Binding a strand surface on glycine cleavage system protein H

How does a small protein grip a surface where exposed backbone and nonpolar side chains lie among charges of both signs? That is the problem posed by this site, a set of strands and loops on glycine cleavage system protein H from a Candidatus Bathyarchaeota archaeon. All structures here are computed, so every effect on binding is a prediction, not a measurement.

The target sequence is: MVKIDEYDFPDDLYYTSDHLWIRVEDDKFRVGLDDFGAKAAGKILIVRFKPANSKIEAKKPFGTVESAKWVSGLTLPFTCTIIEVNEALKKKPSLINEDPYNQGWMIVVKPEDINAALKTLYHGESLASWAREDIKKRLKK

The starting binder, 81 residues long, is: PDAEREDAIFRVFERLAQDQFAFRFGGPDGEIFARAYRRFLRLQLENDDEEEVRAAFRSLLAEFPEDEVAILARIAERLAQ

Computed backbone of the complex, before any changes:
């Protein structure tokens, strides 16, 4: 577990620069919003995802997230196909805030090229240095 | 005329959507921005083709009062800097 300020980053996960976590599950990735992203957004009120079997091009939205003060698109830095969406988030989107790394997962995807996708992500030793600097920038601004 | 302004707004919204910036809206102008931006994100999510999104966005802006579109254009111009 990498801990920076009050934010937790499980170190067995990969991370996008936009604070999405990725758990590698065989040939698929499980994706959710990390602890910093969930706390920064505030209580999540609505989420929307493209349906299963949708092809998502790199940097094109796979979903949207809304809170009282914030609205954003959700993107991944790699091309993939959605295999599954978390239907529980339709009824209780705040699971993203309450349990970001377990019940708050958003989608499961199959990347077009697993090895290329992993190269776009932070993990291991690069995780702590990236997260520390990124959080510093976002909170100062 | 209106097409140039609409395209300028579209380009800014498209850029904001790609970077997942923490954009916080406040005040009456911010509420107008949030209303338009929320609908833009839904258009992007529902349509796979950028030209279809652009066309749908122009139709969306036609639903807004002219004074609100002017506010969106001013905000977009500032954000484009």
């Amino acid at each position: 577990m990498v801990k920076i300020d009050e934010y937790d980053f499980p170190d067995d996960l990969y991370y996008t620069s936009d604070h999405l976590w990725i758990r590698v599950e065989d040939d698929k990735f499980r994706v959710g919003l990390d602890d910093f992203g969930a706390k920064a957004a505030g209580k999540i009120l609505i989420v929307r995802f493209k349906p299963a079997n949708s092809k998502i091009e790199a940097k094109k939205p796979f979903g949207t997230v809304e809170s009282a003060k914030w609205v954003s698109g959700l993107t991944l830095p790699f091309t993939c196909t959605i295999i599954e969406v978390n239907e529980a988030l339709k009824k209780k989107p705040s699971l993203i805030n309450e349990d970001p790394y377990n019940q708050g997962w958003m989608i499961v995807v199959k990347p077009e090229d697993i090895n290329a996708a992993l190269k776009t992500l932070y993990h291991g030793e690069s995780l702590a240095s990236w997260a520390r600097e990124d959080i510093k920038k976002r909170l100062k601004k | 005329p209106d097409a140039e302004r609409e395209d300028a707004i579209f380009r800014v919204f498209e850029r904001l959507a790609q970077d997942q910036f923490a954009f916080r809206f406040g005040g009456p102008d911010g509420e107008i921005f949030a209303r338009a931006y929320r609908r833009f994100l839904r258009l992007q999510l529902e349509n796979d083709d950028e030209e279809e999104v652009r066309a749908a966005f122009r139709s969306l802006l036609a639903e807004f009062p002219e004074d609100e579109v002017a506010i969106l254009a001013r905000i977009a111009e500032r954000l484009a800097q």

Each design mutates the baseline, meaning the best binder so far, and is compared with it. Mutations are always in the binder.

True or false: changing phenylalanine 23 to valine, in the loop after the first helix, boosts predicted affinity. False; it stays about level, and the baseline stands. The ring only grazes the target's Lys69, Trp70 and Val71, and valine grazes Trp70, so there seems little to lose.

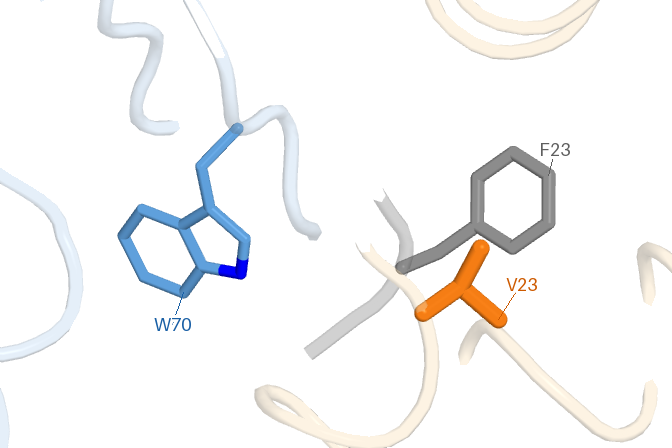
Phenylalanine 23 to valine near the target's Trp70, with the old side chain gray, the new one orange and target residues blue. The close-ups each come from a single predicted structure, whose polar contacts are dashed; the text goes by what most predictions agree on, which may be fewer bonds.

Does glutamine 20 to glycine, in the same loop, give the target a stronger predicted partner? No, a roughly equivalent one, which is not kept. Glutamine lies against the target's Asp18 and Leu74 and hydrogen-bonds to the Thr75 backbone. Glycine gives this up, perhaps offset as the binder's Ala22 meets the target's Trp70 and its Phe23 forms a backbone hydrogen bond with Val71.

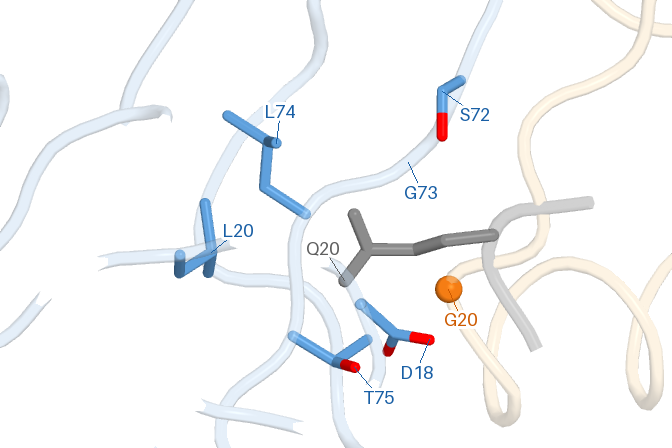
Glutamine 20 to glycine, with the target's Asp18, Leu74 and Thr75.

Is modelled binding diminished by changing the loop's phenylalanine 25 to lysine? No; it is enhanced, and this becomes the baseline. Phenylalanine merely brushes the target's Lys69 and Val71. Lysine settles against them and Trp70, forms a salt bridge with Glu66, and hydrogen-bonds to the Ser67 backbone, while its own backbone bonds to that of Lys69. A flexible chain with a charged tip plausibly reaches polar partners that a ring cannot use.

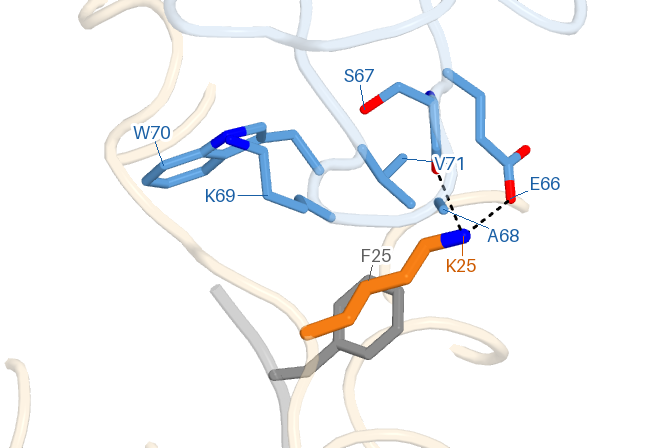
Phenylalanine 25 to lysine, with the target's Glu66 through Val71.

True or false: arginine 38 to isoleucine with glutamine 44 to methionine, both in the second helix, raises predicted affinity. True, and both are carried forward. Position 38 trades a salt bridge with the target's Glu66 for packing against Thr64, Glu66 and Val71. Methionine, like glutamine, rests on the target's Pro61. Extra nonpolar contact may explain the gain, but neither mutation can be credited alone.

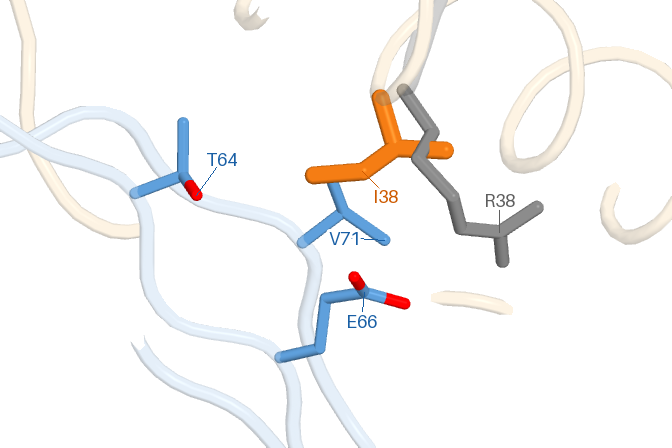
Arginine 38 to isoleucine, with the target's Thr64, Glu66 and Val71.

Would lysine 25 to glutamine make a stronger partner in the model? No, a weaker one, so lysine stays. Its hydrogen bonds to the target's Ser67 and Lys69 disappear, and glutamine finds no lasting contact. A shorter, neutral polar chain is apparently not enough.

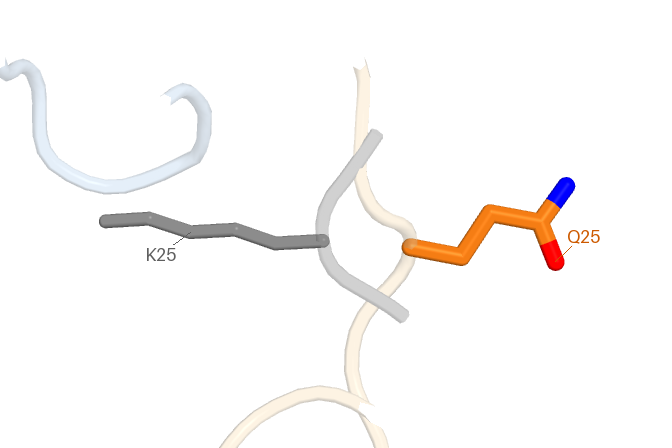
Lysine 25 to glutamine, with the old binder laid onto the new pose and no target residue close enough to draw.

Is predicted binding diminished by lysine 25 to arginine? No, it is essentially undiminished, and the baseline is unchanged. Arginine keeps the hydrogen bonds to the target's Ser67 and Lys69 and also leans on Trp70. What seems to matter is a long, positively charged side chain.

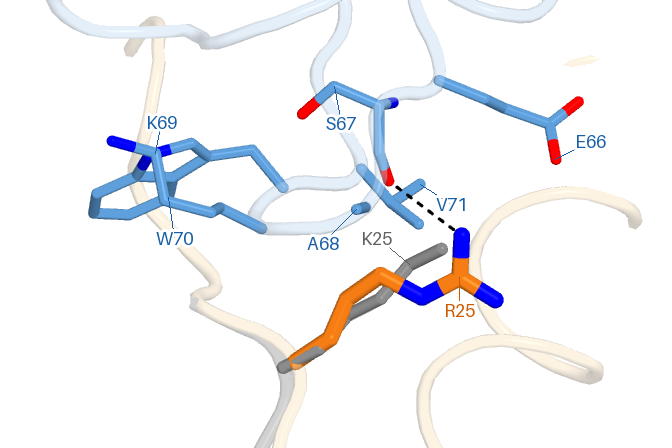
Lysine 25 to arginine, with the target's Glu66 through Val71.

True or false: arginine 24 to methionine with lysine 25 to glutamate boosts computed affinity. False; it goes down, and the pair is dropped. Methionine retains arginine's contact with the target's Trp70 and adds Lys69, but glutamate holds nothing steadily. Reversing the charge near the target's Glu66 is a likely cost, though methionine may contribute.

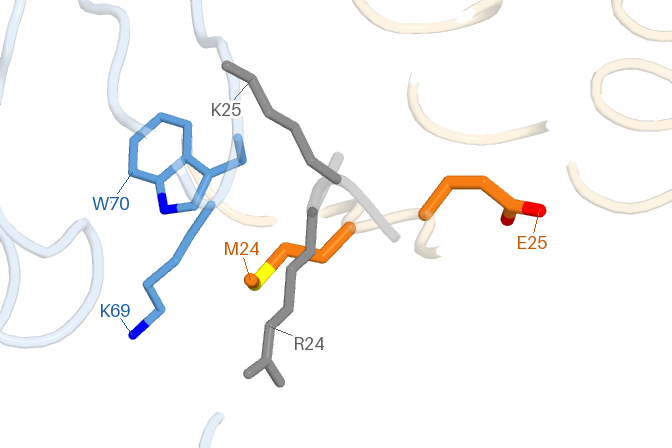
Arginine 24 to methionine and lysine 25 to glutamate by the target's Lys69 and Trp70, with the old binder laid onto the new pose.

Does leucine 45 to phenylalanine, in the second helix, yield a stronger predicted partner? No, a far weaker one, and leucine remains. Both touch the target's Lys50 and Pro61 through Thr64, so the contacts explain little. The binder's Leu41 does lose the target's Ser72, hinting that the larger ring disturbs the helix's fit.

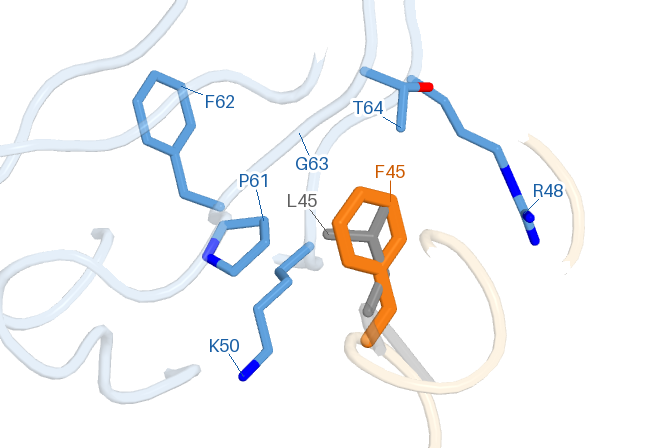
Leucine 45 to phenylalanine, with the target's Lys50 and Pro61 through Thr64.

Is modelled binding diminished by glutamine 20 to leucine with phenylalanine 23 to glutamine? Yes, so neither is kept. Leucine stays beside the target's Asp18 but exchanges Leu74 for Trp70, while position 23 remains peripheral. The binder's Phe21 also loses the target's Ala41 and Ser72. The loop may sit less well, though the cause cannot be assigned to one mutation.

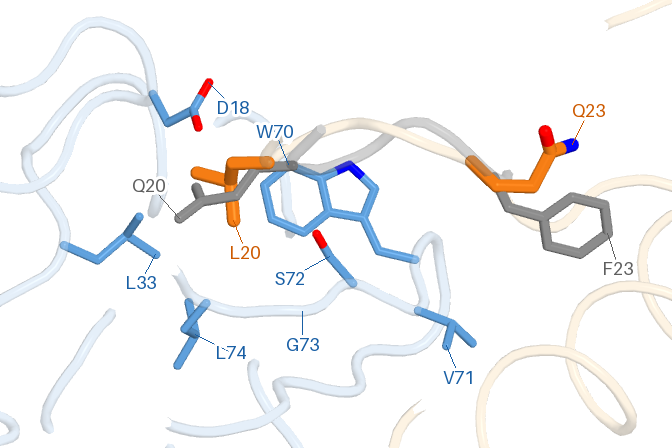
Glutamine 20 to leucine and phenylalanine 23 to glutamine, with the target's Asp18, Trp70 and Leu74.

True or false: leucine 41 to proline with arginine 42 to tryptophan, in the second helix, raises predicted affinity. False; it falls sharply, and the design is discarded. In the baseline, leucine covers the target's Thr64, Ser72 and Gly73, while arginine pairs with Glu66 despite lying against the like-charged Arg48. The mutant has no reliable placement. Proline may disrupt the helix, and tryptophan cannot make the salt bridge.

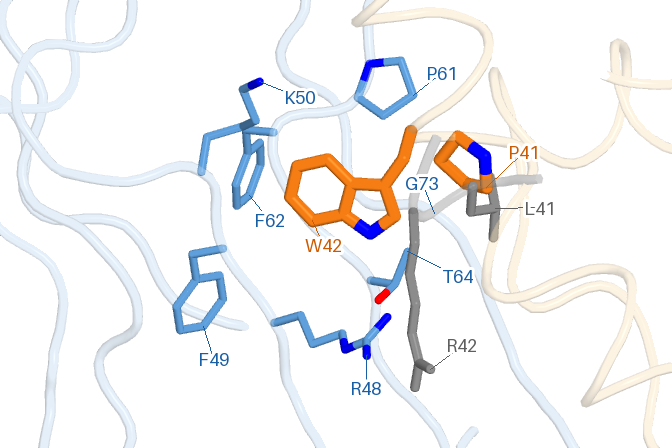
Leucine 41 to proline and arginine 42 to tryptophan, with the target's Arg48, Thr64 and Gly73.

Would the loop mutation arginine 24 to leucine give a stronger computed partner? No, a weaker one, so arginine stays. Contact moves from the target's Trp70 to Lys69. Arginine can lie along an aromatic ring with its charge attracted to the face, which may be what leucine lacks.

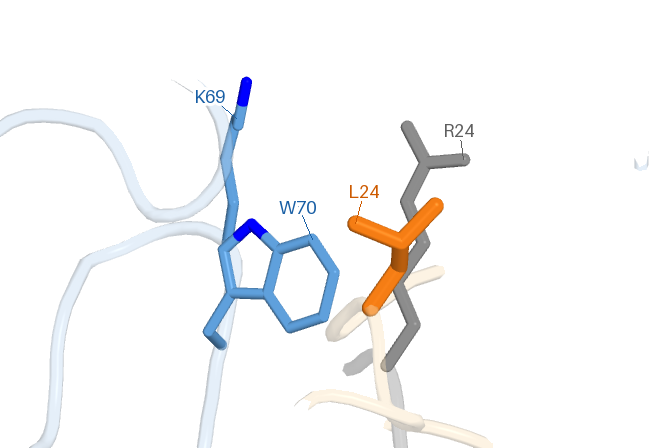
Arginine 24 to leucine, with the target's Lys69 and Trp70.

Is predicted binding diminished by leucine 41 to histidine with arginine 42 to phenylalanine? Yes, greatly, and the baseline holds. Again the model cannot place the binder with confidence, this time without proline. Losing leucine's fit over the target's Gly73, arginine's salt bridge with Glu66, or both could be responsible.

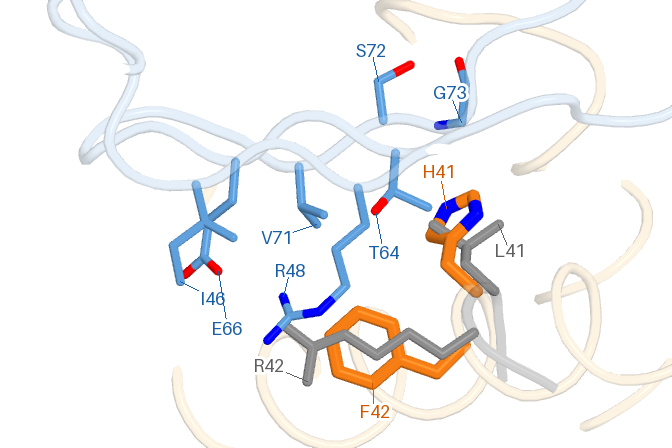
Leucine 41 to histidine and arginine 42 to phenylalanine, with the target's Arg48, Thr64, Glu66 and Gly73.

True or false: aspartate 48 to tyrosine, in the loop after the second helix, boosts modelled affinity. False; it drops steeply, and aspartate is retained. A salt bridge with the target's Lys50 becomes simple packing, the binder shifts, and its Gln20 and Phe21 lose contacts. The charge pair probably anchors this end of the interface.

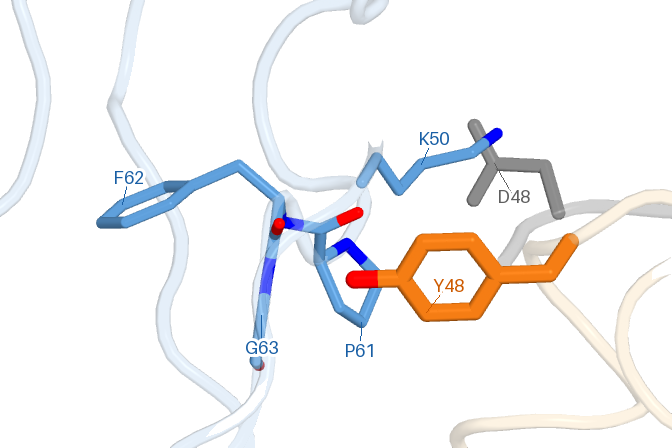
Aspartate 48 to tyrosine near the target's Lys50, with the old binder laid onto the new pose.

Does leucine 45 to threonine make a stronger predicted partner? No, a weaker one, also set aside. Threonine keeps the target's Pro61 and Gly63 but loses Lys50, Phe62 and Thr64. Together with the phenylalanine result, this suggests a spot suited to leucine's size and shape.

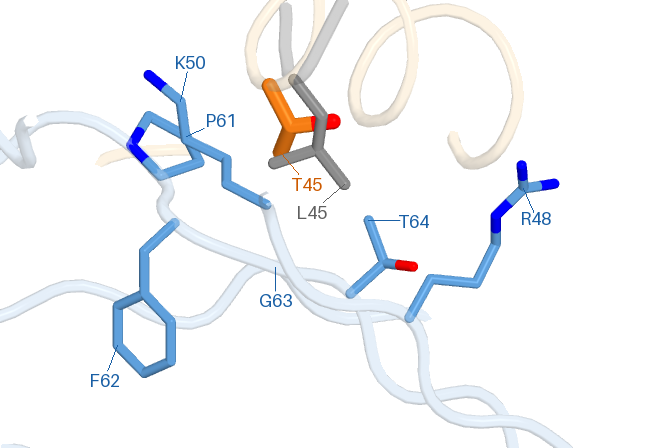
Leucine 45 to threonine, with the target's Lys50 and Pro61 through Thr64.

Is computed binding diminished by alanine 17 to methionine, in the first helix, with lysine 25 to tryptophan? Yes, severely, and both are dropped. Methionine reaches the target's Pro61, which alanine only skims. Tryptophan lies against the target's Trp70 and Val71 but forfeits the hydrogen bonds to Ser67 and Lys69. That fits the earlier pattern at position 25, although methionine's share is unknown.

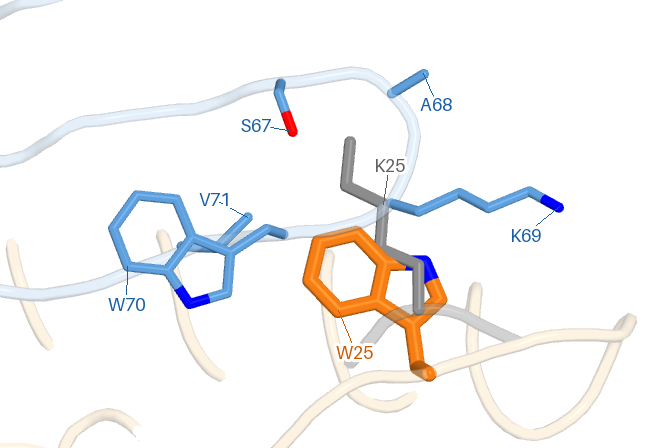
Lysine 25 to tryptophan, with the target's Ser67 through Val71.

True or false: glutamine 18 to tryptophan, in the first helix, with isoleucine 38 to threonine raises predicted affinity. False; it is much lower, and the baseline stays. Tryptophan turns a faint contact into packing against the target's Lys59 and Lys60, while threonine loses Thr64 and only skims Glu66 and Val71. Added bulk at the edge, lost packing at the center, or both may be to blame.

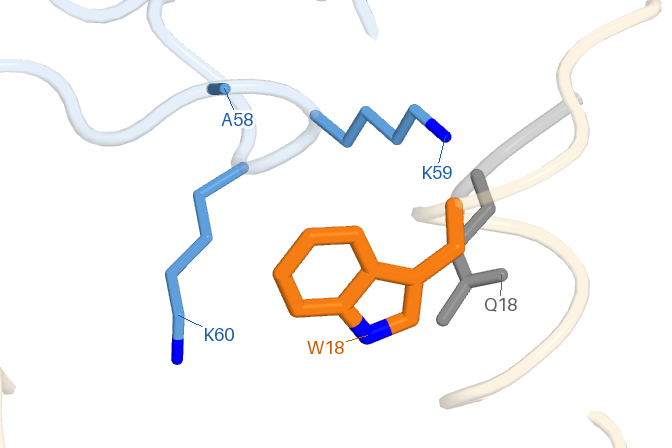
Glutamine 18 to tryptophan, with the target's Ala58, Lys59 and Lys60.

Would the loop mutation phenylalanine 21 to glutamate give a stronger partner in the model? Yes, and it becomes the baseline. Phenylalanine contacts the target's Ala41, Trp70 and Ser72, whereas glutamate hardly reaches Val71 and Ser72, so its own contacts do not explain the gain. The loop may settle better: the binder's Gln20 bonds to the target's Thr75 backbone, Ala22 meets Trp70, and the binder's Asp19 no longer sits close to the target's like-charged Asp18.

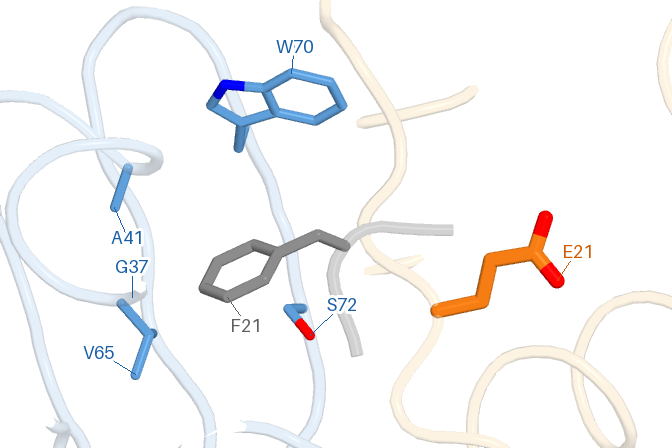
Phenylalanine 21 to glutamate, with the target's Ala41, Trp70 and Ser72.

Is predicted binding diminished by glutamine 20 to glycine with isoleucine 38 to arginine? Yes, markedly, so neither is kept. Glycine replaces glutamine's hydrogen bonds to the target's Asp18 and Thr75 with a backbone bond to Ser72. Arginine restores its Glu66 salt bridge but gives up Thr64 and Val71. Glycine was tolerated earlier, which points toward position 38, but that was on a different baseline.

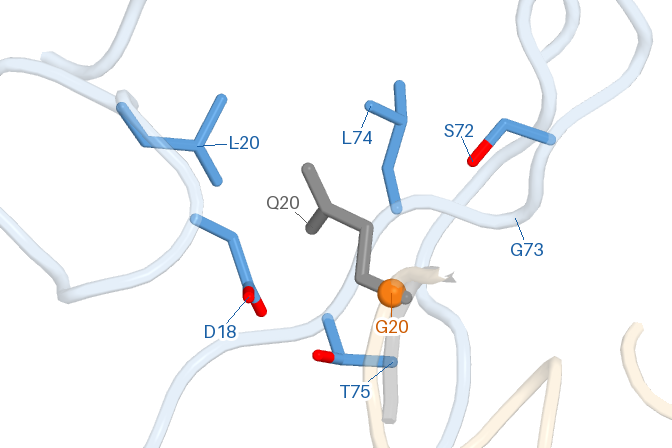
Glutamine 20 to glycine, with the target's Asp18, Ser72, Leu74 and Thr75.

The best design overall carries phenylalanine 21 to glutamate, phenylalanine 25 to lysine, arginine 38 to isoleucine and glutamine 44 to methionine. It is predicted to bind far better than the start, with a confidently modelled interface.

Its sequence is: PDAEREDAIFRVFERLAQDQEAFRKGGPDGEIFARAYIRFLRLMLENDDEEEVRAAFRSLLAEFPEDEVAILARIAERLAQ

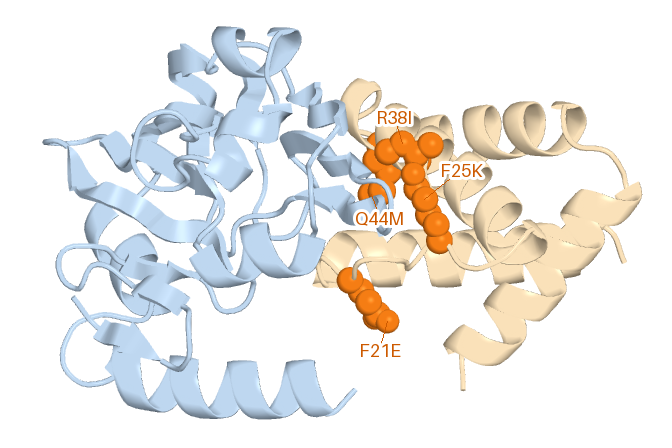
The final complex, with the target pale blue, the binder pale orange and side chains that differ from the start as orange spheres.

What does this target want? The predictions favor a helix with a nonpolar face: binder Leu45 over the target's Pro61 to Gly63 and Leu41 over Thr64, Ser72 and Gly73, supported by Ile38 and Met44. Charges border it, with binder Asp48 meeting the target's Lys50 and binder Arg42 meeting Glu66. Positions 41 and 42 are only tested together, and 38 and 44 never alone.

In the binder's loop, the predictions favor lysine or arginine at 25 for the target's Ser67 and Lys69 backbone, arginine at 24 against Trp70, and glutamate over phenylalanine at 21. Gln20 supplies backbone-directed hydrogen bonds, while position 23 tolerates valine. They argue against resizing Leu45, replacing the charges at 24, 25 or 48, and adding aromatic bulk, since every design that introduces an aromatic ring is predicted to bind far worse.